Biochemist: The target is a transcriptional repressor from Criibacterium bergeronii.

Target sequence: MDKSEVIGLIKKDKKRLTKAKLLIIDYFEDNTDFVDVNTVCEFIGSFADVTTIYRNLEYLEQIGYLELYMRDDKRWYRKKEDYEAHEHYITCKICGKKELLHFCPFTNLENKDIKDFDVKEHIFELIGICNSCRNNKNEK

Starting nanobody, numbered sequentially along the chain: EVQLVESGGGQVETGGSLRLSCQASGSTSSIEDMAWFRQRPGKEREFVATINWGSGSATYGSSVKGRFTISRDNAKSTVYLQMNSLKPEDTAVYYCYAFLDGAQSWGQGTQVTVSS

Backbone model:
């Protein structure tokens, strides 16, 4: 979800585009790693109080812009990645060589059997042995 | 819509002073807050100071409190940042920011370099 999409969703929810919301969105447009709430508070400084920052992070996670990871009694957030990757790989289990698959099995499946879910992500990888490793007699 | 143009950046020695200016143009009557942020080399952008456009009430980041002063001139649609007692760690690109109802605007930034 990009910046214009999240702004559109906030407006559709009839929520104000407050300075706290806009600053948090800009922060996560520039930073793709998981960060704890204290790091977001340091960025925003006295522009918003801690309670406001918590509420906005929870809201942005609820609408699908951020994802939450709970670890060691801390809330960690990052921009939700678009896992609609159209590319899948085969990996050599011996040397780790990766090659691109030229197909996605999800596009070959009919989603009609998944009626109660909005599919957000699929995971498909192949594991094999590349020709170089297959010809290496030390790996029998 | 509001466009922001920063000026007043440059090179200065430790202990020196600079005054940054940011002039707003466009729909300036809808401005609610103006602020300064900065981005130090290899760091993320961080809050420096903000001023409420109507009341003139200001707040500061802890690293600049007592050294920097934000002020405004509503007639010129301009916000200022007076930076005193500058340190090498104040070296950064300084960005002007404006918040309007439902929108925000950023300047392109002005470089401040504090030499030891």
């Amino acid at each position: 979800m990009d910046k214009s999409e999240v702004i559109g969703l906030i407006k559709k929810d009839k929520k104000r585009l407050t300075k706290a919301k806009l600053l948090i969105i800009d922060y996560f447009e520039d930073n793709t790693d998981f960060v704890d709430v204290n790091t977001v508070c340091e960025f925003i400084g006295s522009f918003a109080d801690v309670t406001t920052i918590y509420r906005n992070l929870e809201y942005l996670e609820q609408i699908g812009y951020l994802e939450l990871y709970m670890r060691d009694d801390k809330r960690w957030y990052r921009k939700k990645e678009d896992y609609e990757a159209h590319e899948h790989y085969i990996t050599c289990k011996i040397c780790g060589k990766k090659e691109l698959l030229h197909f996605c099995p999800f596009t070959n499946l009919e989603n009609k059997d998944i009626k109660d879910f909005d599919v957000k992500e699929h995971i498909f990888e192949l594991i094999g042995i590349c020709n170089s490793c297959r010809n290496n007699k030390n790996e029998k | 819509e509001v466009q922001l143009v920063e000026s007043g950046g440059g090179q200065v020695e430790t202990g020196g002073s600079l005054r940054l200016s940011c002039q707003a143009s466009g729909s300036t009557s809808s401005i609610e807050d103006m602020a300064w942020f900065r981005q130090r080399p290899g760091k993320e952008r961080e809050f420096v100071a903000t001023i409420n456009w109507g009341s003139g009430s200001a707040t500061y980041g802890s690293s600049v409190k007592g050294r920097f002063t934000i002020s405004r001139d509503n007639a010129k649609s301009t916000v200022y940042l007076q930076m005193n007692s500058l340190k090498p760690e104040d070296t950064a690109v300084y960005y002007c920011y404006a918040f309007l109802d439902g929108a925000q605007s950023w300047g392109q930034g002005t470089q401040v370099t504090v030499s030891s």

Structural biologist: All structures and binding outcomes here are computed, and none has been measured.

Biochemist: What does Y97T, in the nanobody's CDR3, do?

Structural biologist: It underperforms in silico. Y97 rests against the target's L23 and F47, whereas the threonine mutant cannot be placed reliably on the target. A short, polar side chain probably covers that hydrophobic patch poorly. Tyrosine stays.

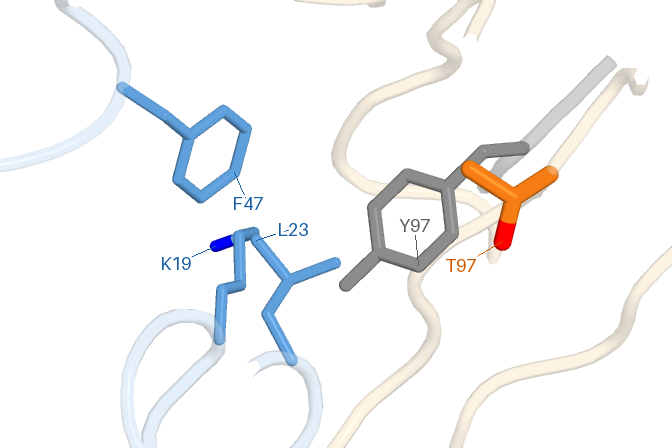
Y97T near the target's K19, L23 and F47, with the old side chain gray, the new one orange and target residues blue. Here and below, any dashes link polar atoms that lie close in one sampled model; the discussion ignores those that don't recur across predictions.

Biochemist: And G102L, further along that loop?

Structural biologist: Computed binding goes down. G102 only grazes the target's L17, and with leucine there is no trustworthy model of the complex, so contacts cannot tell us why. The starting design remains the incumbent.

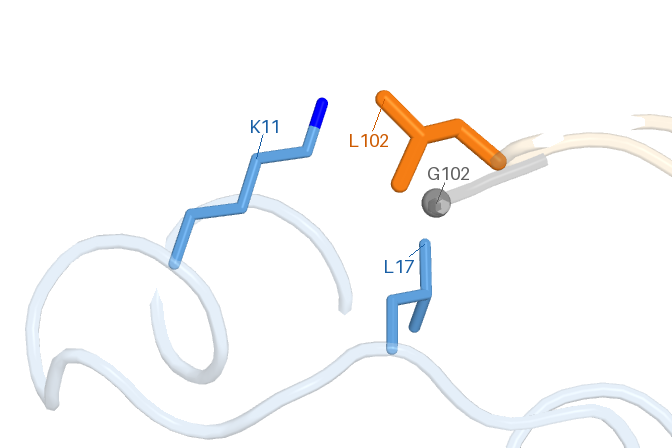
G102L with the target's K11 and L17.

Biochemist: What about Y97F/Q104I, both in CDR3?

Structural biologist: This mutant is a far better predicted binder and becomes the incumbent. F97 keeps tyrosine's contacts with the target's L23 and F47, without the hydroxyl. Q104 lay against the target's L22 and hydrogen-bonded to D26; isoleucine gives up that bond and packs against both. Less polar side chains plausibly suit this leucine-rich helix face, though the pair alone cannot show which substitution matters more.

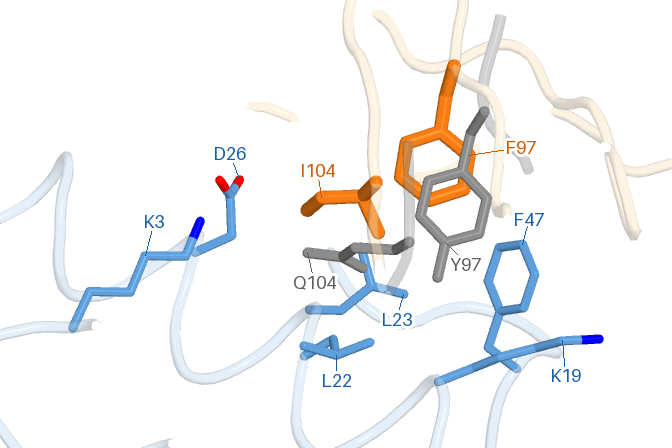
Y97F/Q104I with the target's K19, L22, L23, D26 and F47.

Biochemist: How does D33T, in CDR1, compare?

Structural biologist: The modelled interaction gets weaker. D33 forms a salt bridge with the target's K19, which neutral threonine cannot. T33 touches the target's F47 instead, while the binder's A35 loses contact with that ring. The charge pair seems worth more than the new packing, and aspartate is kept.

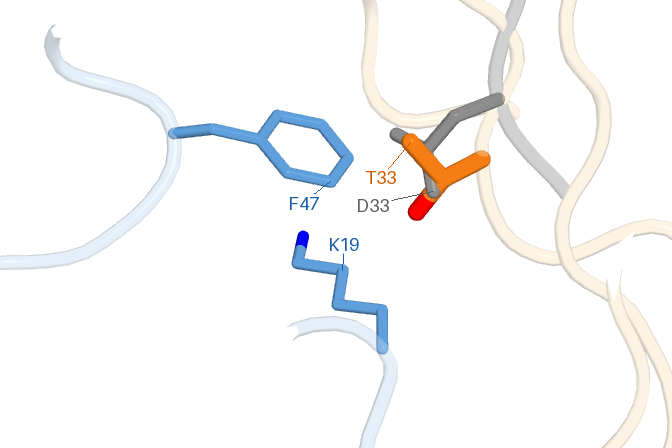
D33T with the target's K19 and F47.

Biochemist: What happens with G102E?

Structural biologist: It outperforms the incumbent in silico and is carried forward. Glycine here just brushes the target's L22, but glutamate reaches K11 for a salt bridge and lies along L17. Since leucine fared poorly at this position in the starting design, the benefit probably comes from complementary charge more than added bulk.

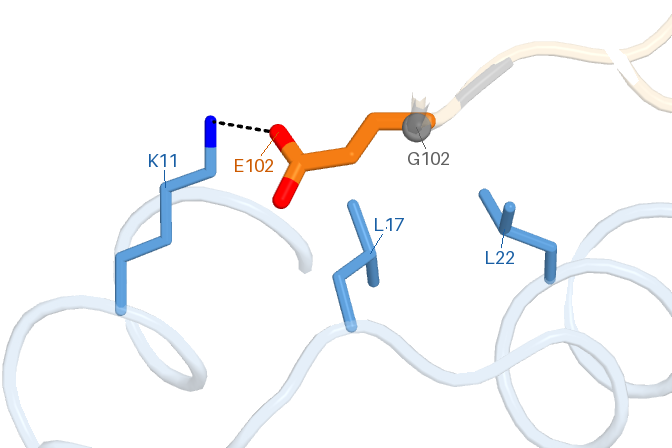
G102E with the target's K11, L17 and L22.

Biochemist: And F99Y, also in CDR3?

Structural biologist: Computed binding is essentially unchanged, so F99 stays. Phenylalanine sits against the target's K19 and L22. Tyrosine retains those, adds T18 and hydrogen-bonds to the backbone of L17, while the binder's E32 gains a salt bridge with the target's R16. However, a backbone hydrogen bond between the binder's framework F47 and the target's E42 disappears. Gains and losses may cancel.

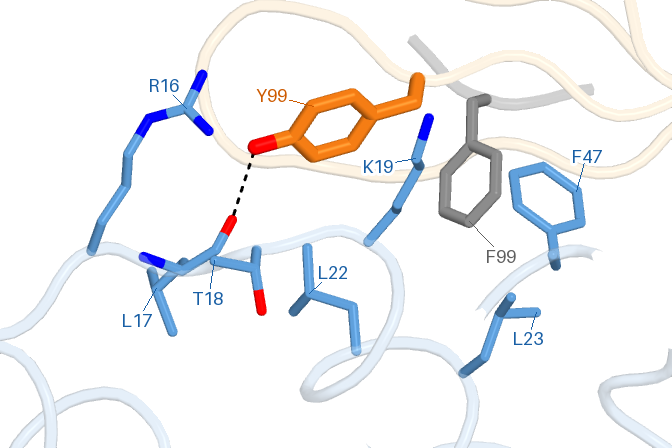
F99Y with the target's R16, L17, T18, K19 and L22.

Biochemist: What does I104N give?

Structural biologist: A poorer predicted binder, which is set aside. In the incumbent, isoleucine packs against the target's D26. Asparagine hydrogen-bonds to D26 and touches L22, much as the original glutamine did, and the framework's backbone bond to the target's E42 is lost. A small polar group may not repay the cost of shedding its water here.

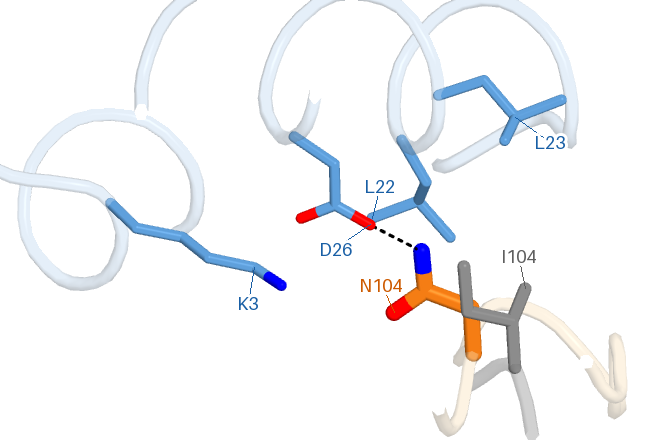
I104N with the target's L22, L23 and D26.

Biochemist: How does F99H fare?

Structural biologist: The calculation disfavors it. Histidine keeps phenylalanine's contact with the target's K19 but loses L22. The binder's I104 and W106 pick up the target's L23, apparently without making up for it. The smaller, more polar ring is probably a poorer match for this surface, so phenylalanine remains.

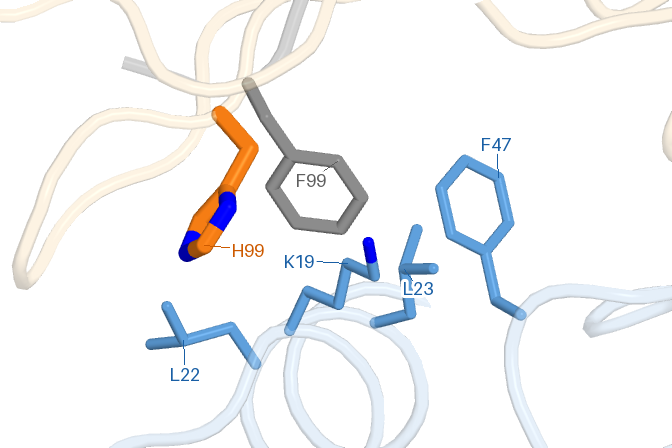
F99H with the target's K19, L22, L23 and F47.

Biochemist: Suppose both positions carry tyrosine, F97Y/F99Y?

Structural biologist: Computed binding drops sharply, and the incumbent stands. Y97 touches the target's L23 and F47 just as phenylalanine does, and Y99 again adds T18 and the bond to L17's backbone. Elsewhere, the binder loses its hydrogen bonds to the target's E42 and S46, and I104 leaves D26. Because F99Y alone is neutral, the hydroxyl at 97 looks responsible, at least alongside Y99. It may be costly to bury against hydrophobic residues.

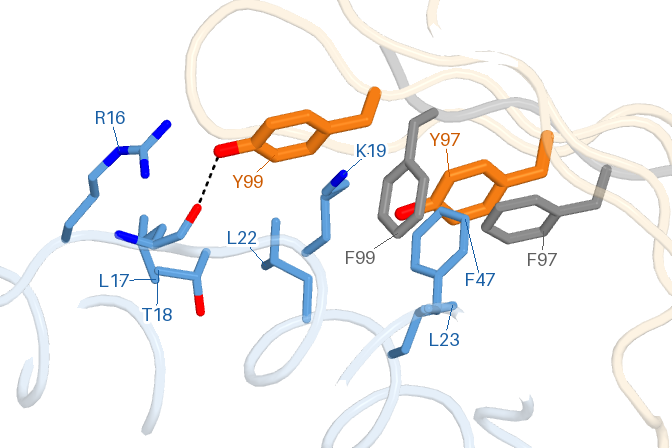
F97Y/F99Y with the target's L17, T18, K19, L22, L23 and F47.

Biochemist: And a larger ring, F99W?

Structural biologist: The modelled interaction gets much weaker, so it is not kept. Tryptophan retains the target's K19 and L22 and adds T18, while the binder's T59, in CDR2, trades its hydrogen bond to the target's S46 for simple contact. Those changes hardly explain so large a drop. Crowding beside the binder's F97 is one possibility.

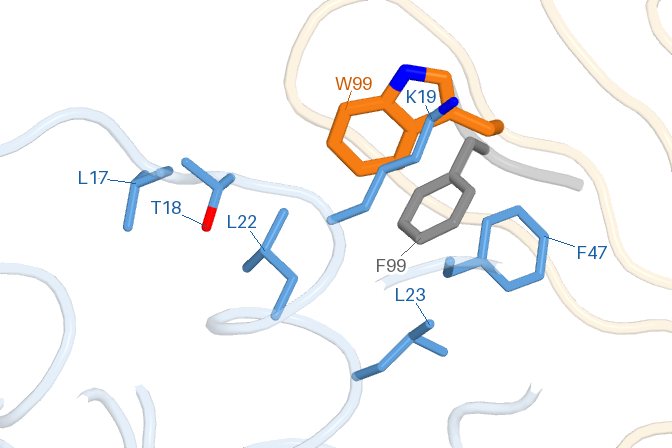
F99W with the target's T18, K19, L22, L23 and F47.

Biochemist: What comes of combining F99Y/I104N?

Structural biologist: The pair underperforms in silico and is dropped. Y99 again bonds to the backbone of the target's L17, and N104 replaces isoleucine's packing on the target's D26 with a hydrogen bond. The binder's E102 also gains a salt bridge with the target's R16, while the backbone bond to E42 goes. Given the single mutants, asparagine is the likely liability, and the added polar contacts do not rescue it.

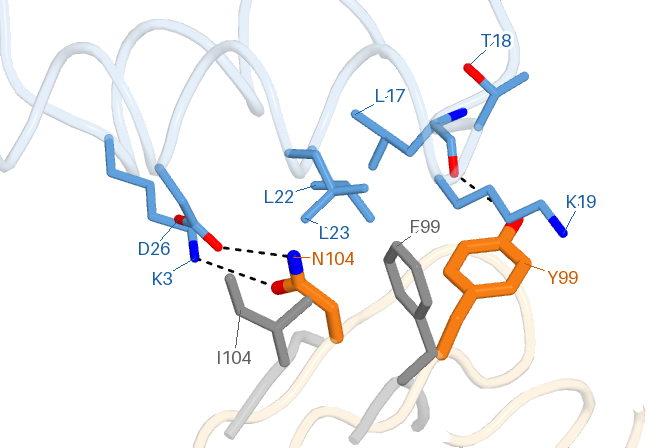
F99Y/I104N with the target's L17, T18, K19, L22 and D26.

Biochemist: What about F97V/F99W?

Structural biologist: It comes out about level with the incumbent in silico, and does not replace it. Valine makes no persistent target contact. Tryptophan leaves the target's L22, takes over L23 and F47, which F97 used to cover, and both packs against K19 and hydrogen-bonds to its backbone. As F99W alone does so badly, shrinking residue 97 appears to make room for the large ring. The two positions seem to share one space.

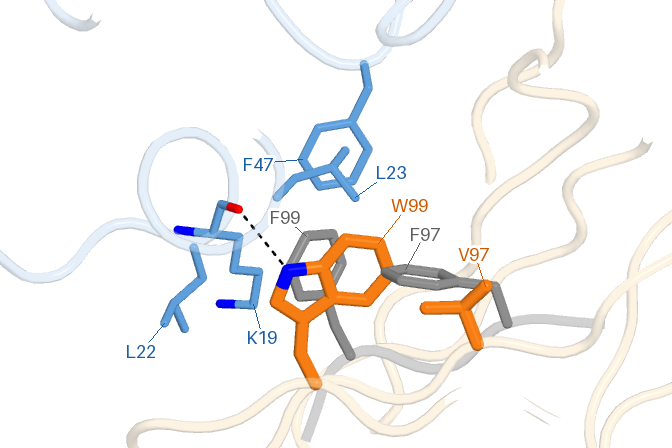
F97V/F99W with the target's K19, L22, L23 and F47.

Biochemist: And G54N/F99H, in CDR2 and CDR3?

Structural biologist: This mutant is disfavored by the calculation, so neither substitution is retained. Residue 54 has no lasting contact with the target as glycine or asparagine. H99 again holds the target's K19 but not L22, and the binder's hydrogen bonds to the target's E42 and S46 are lost. The result resembles F99H alone, suggesting that histidine accounts for it.

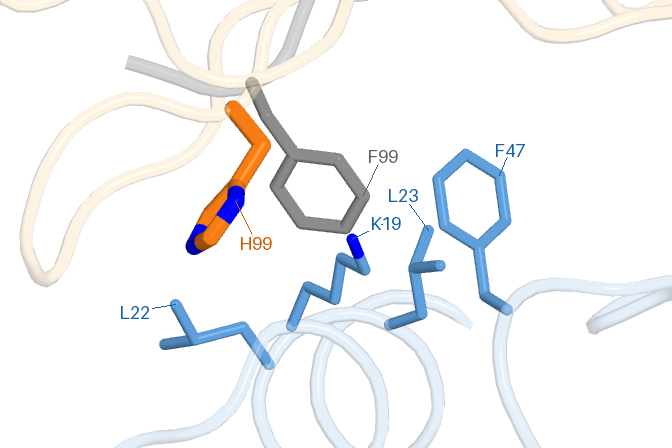
F99H with the target's K19, L22, L23 and F47.

Biochemist: What does a positive charge do, with I104R?

Structural biologist: Predicted binding holds roughly steady, and isoleucine stays. Arginine turns the packing against the target's D26 into a salt bridge and lies along L22. It also comes close to the target's positively charged K3, and the framework's bond to E42 is lost, which may offset the gain. Arginine's long hydrocarbon stem and charge pairing could explain why it is tolerated where asparagine is not.

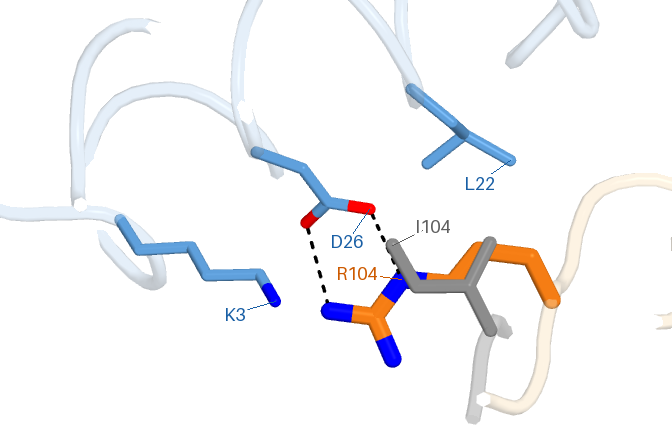
I104R with the target's K3, L22 and D26.

Biochemist: How about F99I/A103E, both in CDR3?

Structural biologist: The calculation shows no clear preference, so the incumbent is unchanged. Isoleucine keeps the target's K19 and loses L22, while residue 103 only skims L22 as either alanine or glutamate. Histidine loses the same contact and does worse, so staying hydrophobic at 99 may matter more than that contact, although A103E could be compensating.

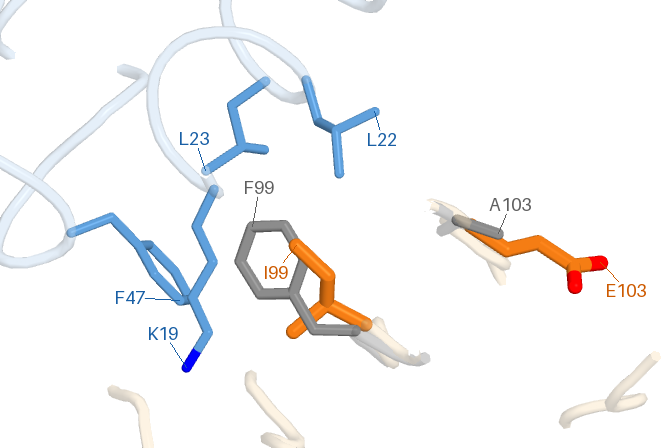
F99I/A103E with the target's K19, L22, L23 and F47.

Biochemist: And F97M/F99M?

Structural biologist: Computed binding goes up, and this mutant becomes the incumbent. M97 keeps the target's F47 but releases L23. M99 retains K19 and L22 and extends to the target's L23 and F47, and the binder's I104 also gains L23. Flexible, hydrophobic side chains may fill the shared space better than rigid rings, but neither methionine appears alone, so the credit belongs to the pair.

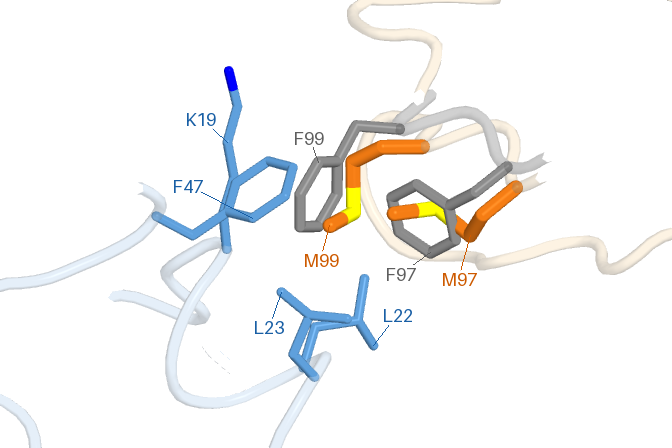
F97M/F99M with the target's K19, L22, L23 and F47.

Biochemist: Which design is best overall?

Structural biologist: That one, which is Y97M/F99M/G102E/Q104I relative to the start. It is a far better predicted binder than the starting nanobody, with a confidently modelled interface.

Its sequence: EVQLVESGGGQVETGGSLRLSCQASGSTSSIEDMAWFRQRPGKEREFVATINWGSGSATYGSSVKGRFTISRDNAKSTVYLQMNSLKPEDTAVYYCMAMLDEAISWGQGTQVTVSS

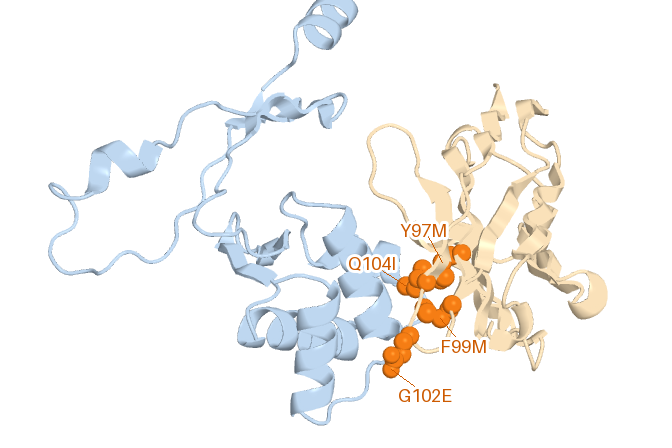
The whole final complex, with the target pale blue, the binder pale orange and side chains that differ from the start as orange spheres.

Biochemist: So what does this target want from a binder?

Structural biologist: The predictions favor hydrophobic cover for the target's L22, L23 and F47, supplied by binder positions 97, 99 and 104. Methionines at 97 and 99 with isoleucine at 104 do best, and the sizes of 97 and 99 should be chosen together. Around that patch, they favor acidic residues facing lysines: the binder's D33 opposite K19, and E102 opposite K11.

The rest of the modelled interface comes from positions left unchanged. The binder's F37, R45 and W106 pack against the target's F43, and its A35 and T50 against the target's F47. Hydrogen bonds join the binder's E44, F47 backbone, T59 and W106 to the target's Y27, E42, S46 and D26, respectively.

The calculations argue against threonine or tyrosine at 97, histidine at 99, tryptophan at 99 beside F97, leucine at 102, asparagine at 104 and threonine in place of D33. Adding a hydrogen bond at 99 or 104 is not by itself enough to improve predicted binding.